The target is the ribosomal-processing cysteine protease Prp from Lapidilactobacillus.

Target sequence: MIQVVLHHEGDLTTPIDGYRIYGHANYAEKGQDIVCAAVSVLSVTITDELEAPIIESHSDNTLGVTQFKDCPENRVLINALEHGLRSIQRDYGGFIAVNDATGGW

Starting nanobody, numbered sequentially along the chain: QVQLVESGGGLVQAGGSLRLSCAASGSIRFILTMGWYRQAPGKQRELVAAILLSGRTNYADSVKGRFTISRDNAKNTVYLQMNSLKPGDTAVYYCNLILLEDLDVDEYWGQGTQVTVSS

Computed backbone of the complex, before any changes:
């Protein structure tokens, strides 16, 4: 199952200030998994357009993206990322989980 | 497997310049970011500069306006031009590469190159 953590600096009404994406959907074999492909393309495209992100890998094959600038352009990109990921979860709920976090990850 | 080889470090007087290079070799696909981190004795490793797939750049505040990251995609090589060097820039500089293909995230580090800025 793909795991997505959308982090908020304050409570859940505050903007998303970071995200982590890890795991695999196991919807199909590698190279044929449309759920992994959709999440991968969406996350790469949005991450690549952010202004001033810190991009890290953790030891468990986690994409971590933090500290991007709080600006209108980044807010639009992050809203699109959230909407896209939750839409994939709606259609493939057994293969991706999107969770919100506050404080610790 | 990927290997990163840094070069261009050394000893320089304050106000001087150095250019670091990092060449990536091996099975290189789907580069998400290439960049430079540094670690001074007794300090945590910190981001210096990164360049993304799109060509967007990100710099630590302490180096903005003095350092410039660039890349040669044909050679899978990233460069750090360091101008107006200060003693506080003294550190080991590490090249970093993150690959992402189909949610497979791979991170590689170079062995580091010493930069020493004398006053």
């Amino acid at each position: 199952m793909i795991q997505v953590v959308l982090h908020h600096e304050g409570d859940l009404t505050t903007p998303i200030d970071g995200y982590r994406i890890y795991g695999h959907a196991n919807y199909a074999e590698k190279g044929q998994d449309i759920v992994c492909a959709a999440v991968s393309v969406l996350s790469v495209t949005i991450t690549d357009e952010l202004e001033a992100p810190i991009i890290e890998s953790h030891s468990d094959n986690t994409l971590g993206v933090t500290q991007f600038k709080d600006c209108p352009e980044n807010r639009v990109l992050i809203n699109a990322l959230e909407h896209g990921l939750r839409s994939i979860q709606r259609d493939y709920g057994g293969f991706i989980a999107v969770n919100d976090a506050t404080g610790g990850w | 497997q990927v290997q990163l080889v840094e070069s261009g470090g050394g000893l320089v007087q304050a106000g001087g310049s150095l250019r670091l290079s990092c060449a990536a070799s091996g099975s290189i696909r789907f580069i998400l970011t290439m960049g430079w981190y540094r670690q001074a004795p007794g300090k945590q490793r910190e981001l210096v500069a990164a360049i993304l797939l799109s060509g967007r750049t990100n710099y630590a505040d302490s180096v903005k306006g003095r350092f410039t990251i660039s890349r040669d995609n044909a050679k899978n090589t990233v460069y750090l031009q360091m101008n107006s060097l200060k003693p506080g820039d003294t550190a080991v500089y590490y090249c970093n590469l993150i690959l992402l293909e189909d949610l497979d995230v791979d991170e590689y580090w170079g062995q580091g190159t010493q930069v020493t800025v004398s006053s």

All structures and binding outcomes described here are computed by a model, and none has been measured.

The first mutant, L52F+L100A, is predicted to be very harmful. In the binder's CDR2, F52 keeps the leucine's contact with target I55 and adds P53. In CDR3, L100 lies against target V44 and L63, whereas alanine only grazes V44. Lost hydrophobic packing is a plausible cause, although the larger ring at position 52 may contribute.

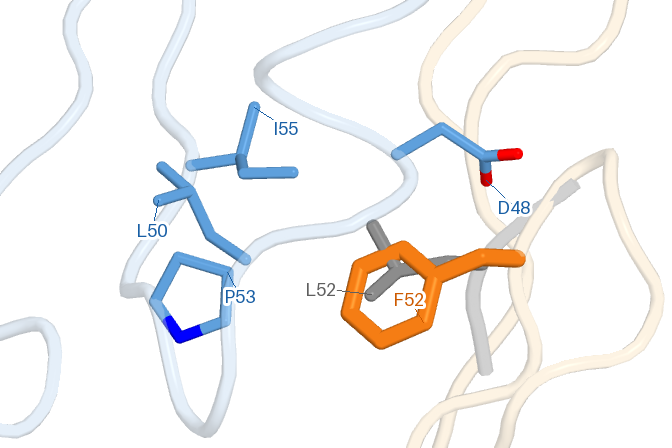
L52F beside target D48, L50, P53 and I55, with the old side chain in gray, the new one in orange and target residues in blue. Only one of the repeated predictions is pictured each time, with dashes for its possible hydrogen bonds; only those that persist from model to model count as bonds in the text.

L53I+S54T is less likely to bind than the starting sequence, by the model. Both original CDR2 residues hydrogen-bond through their backbones to target D48. The replacements lose those bonds, and T54 retains only one of the serine's three. Two adjacent β-branched side chains may fit poorly in this loop.

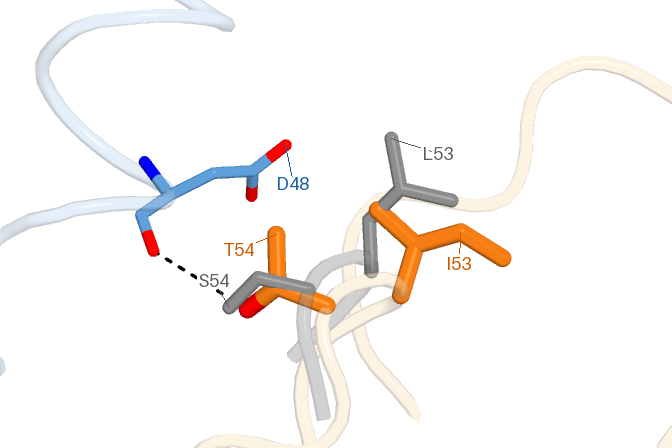
L53I and S54T next to target D48.

The pair L53N+R56K is predicted to be helpful, and this mutant becomes the parent sequence. N53 preserves the backbone bond to target D48, while K56 stays against target E49 and moves the salt bridge from E49 to E51. A polar amide and a flexible cation both seem suited to this acidic patch, but their contributions cannot be separated.

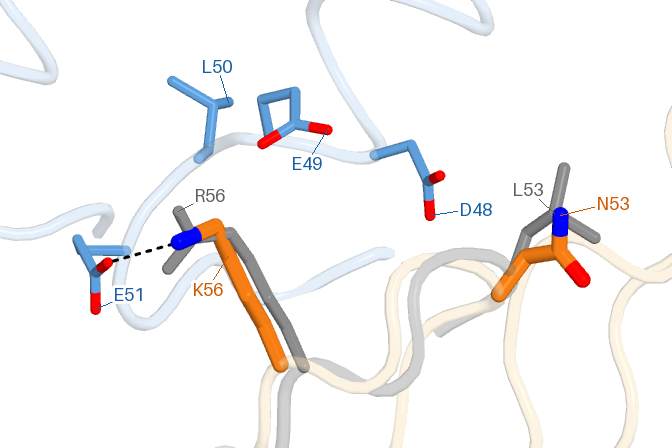
L53N and R56K along target D48, E49, L50 and E51.

With L99D+D102L in CDR3, the nanobody is more likely to bind, by the model, and both mutations join the parent sequence. Position 99 has no lasting target contact in either form. L102 keeps the aspartate's backbone bond to target S40 and also packs against that residue, while binder N53 and S54 gain hydrogen bonds to target D48. Leucine may be easier than a carboxylate to bury against the target helix, though an indirect effect of D99 remains possible.

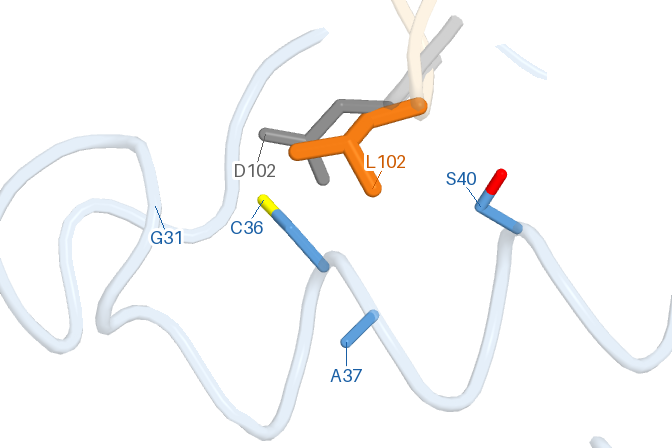
D102L near target G31, C36, A37 and S40.

L52V+L103N is predicted to be strongly harmful. Binder L103 sits among target I2, C36, V39 and S40, a largely nonpolar pocket. Asparagine bonds to the C36 backbone but packs only against V39. In CDR2, the shorter V52 touches target D48 and no longer reaches P53. The new hydrogen bond apparently cannot make up for reduced packing at two sites.

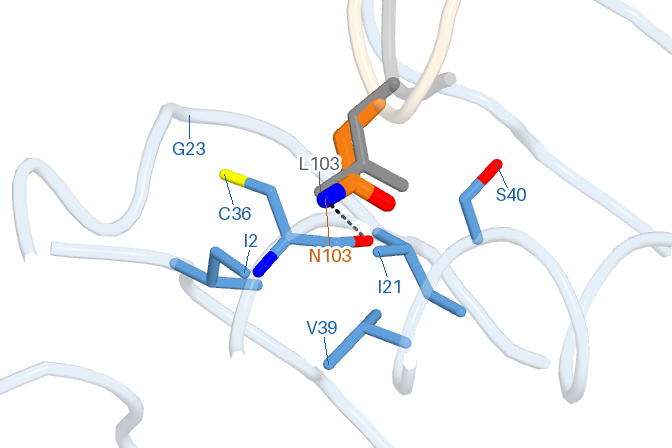
L103N among target I2, I21, G23, C36, V39 and S40.

The model finds N58Y+I98W much less likely to bind. In the parent sequence, N58 hydrogen-bonds to the backbone of target A52 and P53, and I98 rests on target I55 and E56. The mutant cannot be placed reliably on the target, so crowding by the two aromatic rings is only a conjecture.

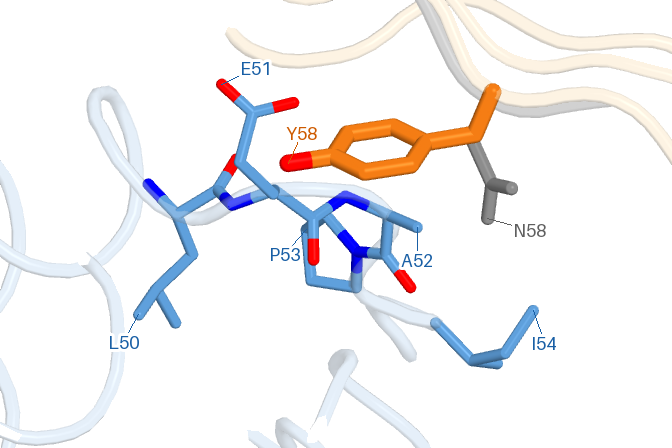
N58Y laid onto the parent's pose, near target A52, P53 and I54.

L102E+L103I is predicted to be harmful. E102 retains the backbone bond to target S40 but gives up the leucine's packing there. I103 still meets target I2, V39 and S40, yet misses C36. Either the return of an acid to position 102 or the altered branching at 103 could account for the decline.

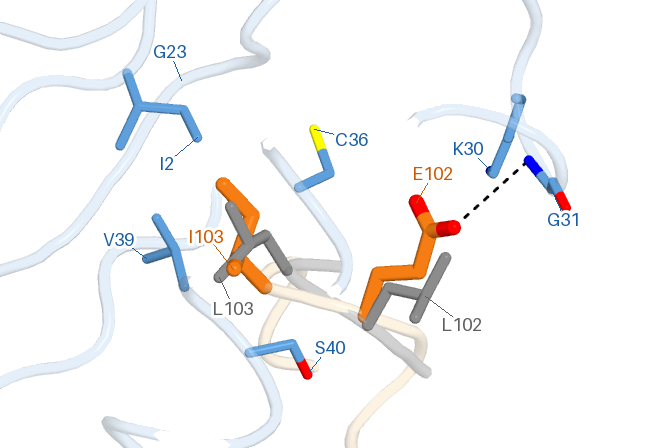
L102E and L103I with target I2, K30, C36, V39 and S40.

Introducing T33R+L102F makes binding less likely, by the model. In CDR1, R33 maintains the threonine's contact with target I55 and adds a bond to its backbone, while F102 extends beyond target S40 to G31 and A37. Elsewhere, binder L47, N58 and V105 each lose an interaction, which suggests that the larger side chains gain local contacts at the expense of the overall fit.

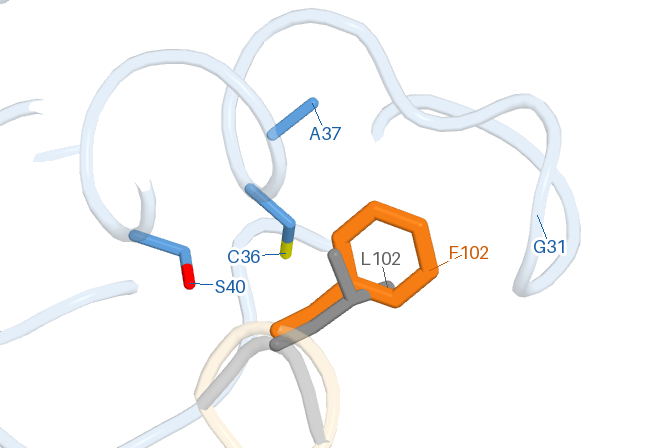
L102F beside target G31, C36, A37 and S40.

F30W+K56W is predicted to be very harmful. In CDR1, W30 keeps the contact with target V44 and also reaches D48. W56 lies against target E49 and E51 and bonds to the E49 backbone, but cannot form the lysine's salt bridge to E51. Binder S54 also loses a bond to target D48. Removing a positive charge from beside these acids is a likely cost, possibly compounded by bulk.

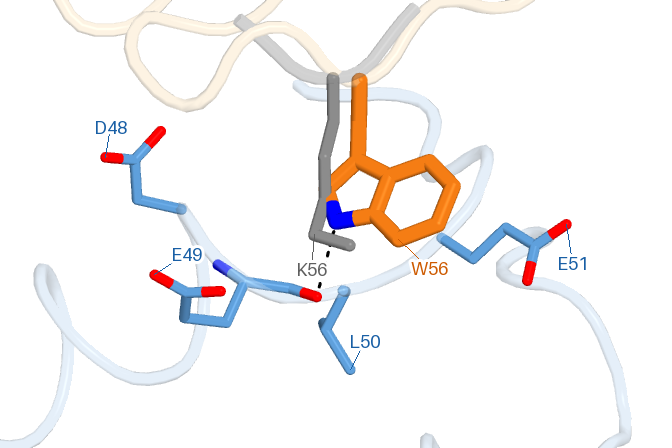
K56W alongside target D48, E49, L50 and E51.

T33Q+I98F is predicted to be harmless but brings no clear gain, so the parent sequence is retained. Q33 touches target I55 as threonine does, and F98 adds target S57 to the isoleucine's contacts with I55 and E56. A few interactions disappear elsewhere, including that of framework L47 with target I54. This target strand appears to tolerate some larger side chains.

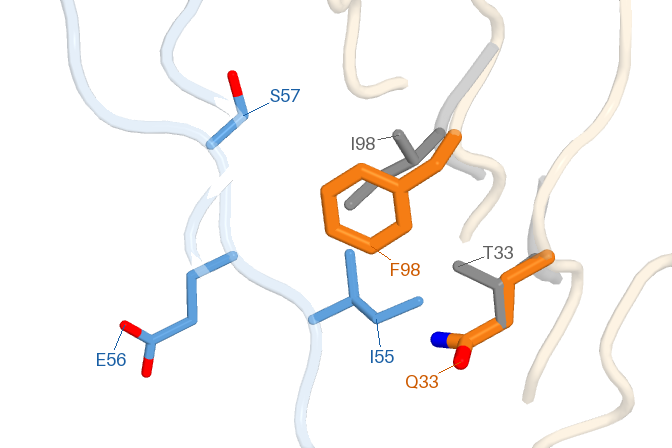
T33Q and I98F by target I55, E56 and S57.

By the model, L103F+D104E is far less likely to bind. F103 loses target I2, V39 and S40 and lies instead against H24, K30 and C36. E104 forms a salt bridge with target K30, which the aspartate only brushes. The ring seems to sit outside the leucine's pocket, a loss that the added ion pair does not offset.

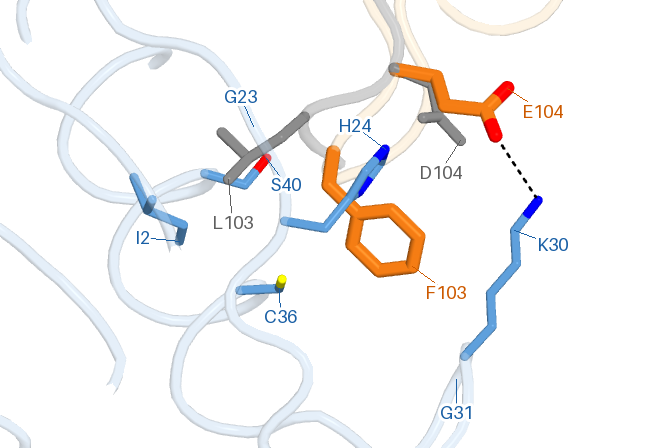
L103F and D104E with target I2, H24, K30, C36 and S40.

For L100V+E101P, the predicted effect is severely harmful. V100 still contacts target V44, but P101 removes the glutamate's salt bridge to target K30. Further along CDR3, L102 stops packing against target S40 and V105 loses its backbone bond to target N61. Proline restricts the backbone, so it may reshape the loop as well as remove a charge.

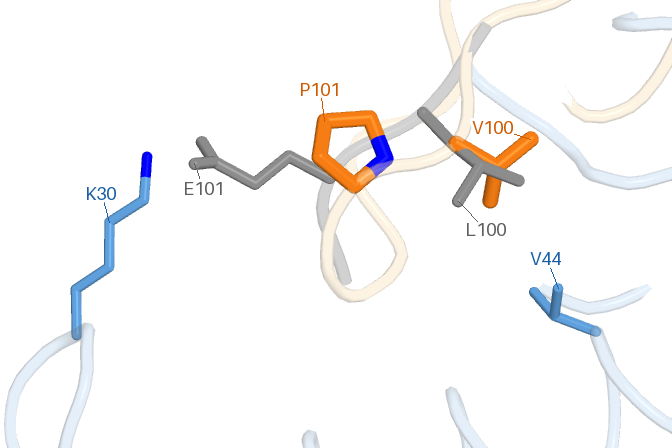
L100V and E101P near target K30 and V44.

The mutant N58Y+L102F is much less likely to bind, according to the model. Y58 rests against target A52 and I54 without the asparagine's bonds to the A52 and P53 backbone, and F102 again spreads over target G31, A37 and S40. The decline exceeds that of T33R+L102F, which hints that the N58 bonds matter, although neither mutation is tested alone.

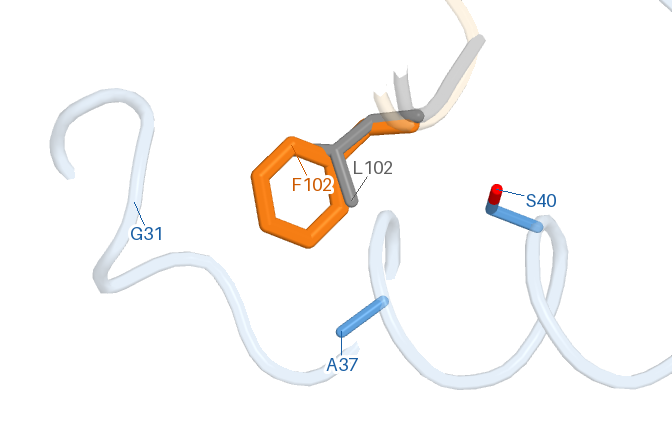
L102F with target G31, A37 and S40.

L52Y+I98Y is predicted to be highly harmful. The parent's L52 fits against target D48 and P53, and its I98 against I55 and E56, but the mutant yields no dependable arrangement whose contacts could explain the result. Since phenylalanine is tolerated at position 98 alongside T33Q, suspicion falls more on Y52, without excluding the hydroxyl of Y98.

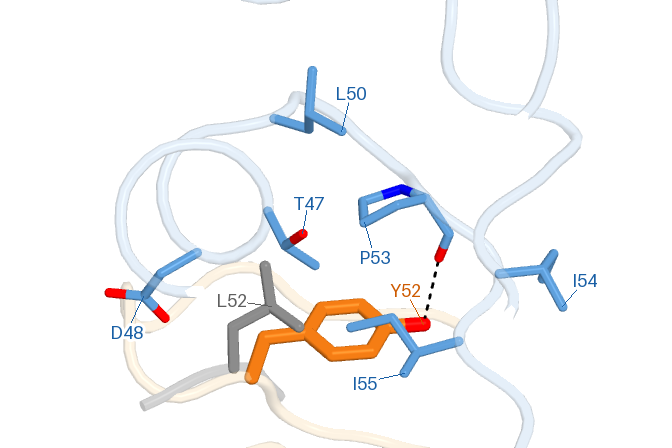
L52Y near target T47, D48, P53 and I55.

Binding is also far less likely, by the model, with L52F+L102I. The original leucines contact target D48 and P53 from CDR2 and target S40 from CDR3. The modelled complex is too uncertain to show what their replacements do. Every mutant with a ring at position 52 fares badly, consistent with limited room there.

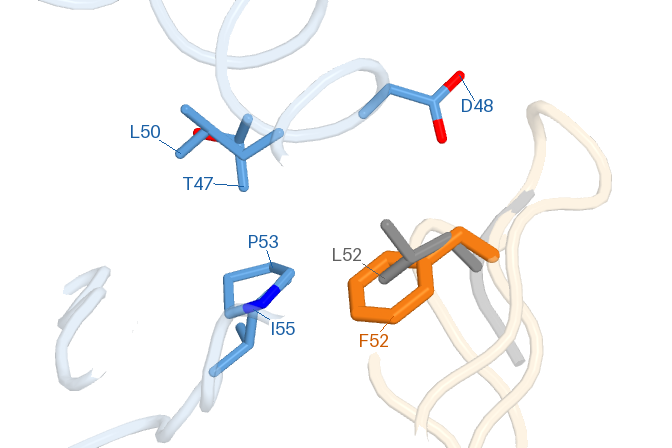
L52F near target T47, D48, L50, P53 and I55.

N53L+L103Y is predicted to be very harmful. L53 keeps only the backbone bond to target D48, losing the asparagine's side-chain bond and packing. Y103 gives up target C36 but reaches I21 and Y22 and bonds to the G23 backbone. Meanwhile, binder S54, L102 and D106 each lose a hydrogen bond. Accommodating the ring may displace its neighbors, and the loss of the amide at position 53 may add to the cost.

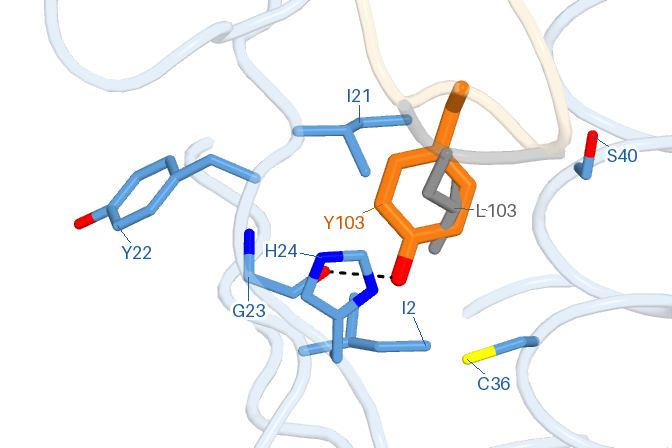
L103Y among target I2, I21, Y22, G23, C36 and S40.

The best design overall carries L53N+R56K+L99D+D102L. By the model, it is much more likely to bind than the starting nanobody, and its interface is predicted with confidence.

Final sequence: QVQLVESGGGLVQAGGSLRLSCAASGSIRFILTMGWYRQAPGKQRELVAAILNSGKTNYADSVKGRFTISRDNAKNTVYLQMNSLKPGDTAVYYCNLIDLELLDVDEYWGQGTQVTVSS

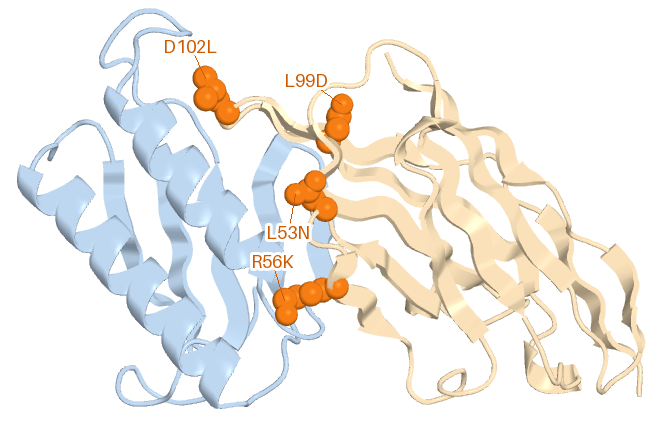
The final complex, with the target in pale blue, the binder in pale orange and side chains that differ from the start as orange spheres.

The predictions favor a binder that meets this target with two different kinds of chemistry, although paired mutations make each single-position preference an inference. Against the target's acidic D48, E49 and E51, they favor a polar CDR2: compact hydrogen-bonding residues at N53 and S54, and a cation at K56. Nearby, binder N58 supplies an amide for the target backbone at A52 and P53, and L52 provides a medium-sized aliphatic side chain. Mutants that make the latter smaller or aromatic all fare much worse.

In CDR3, the preference is for leucines along the target helix, with L100 on target V44, L102 on S40, and L103 in the pocket formed by I2, C36, V39 and S40. Binder E101 adds an acid opposite target K30, and V105 through E107 hydrogen-bond to target N61 and S57. Binder positions 33 and 98 allow some variation. The predictions argue against aromatic rings at binder positions 52, 56, 58, 102 and 103, shorter side chains at 100, proline at 101, and a polar or β-branched residue at 103. Larger side chains often add local contacts, but the favored designs preserve close aliphatic packing and the surrounding hydrogen bonds.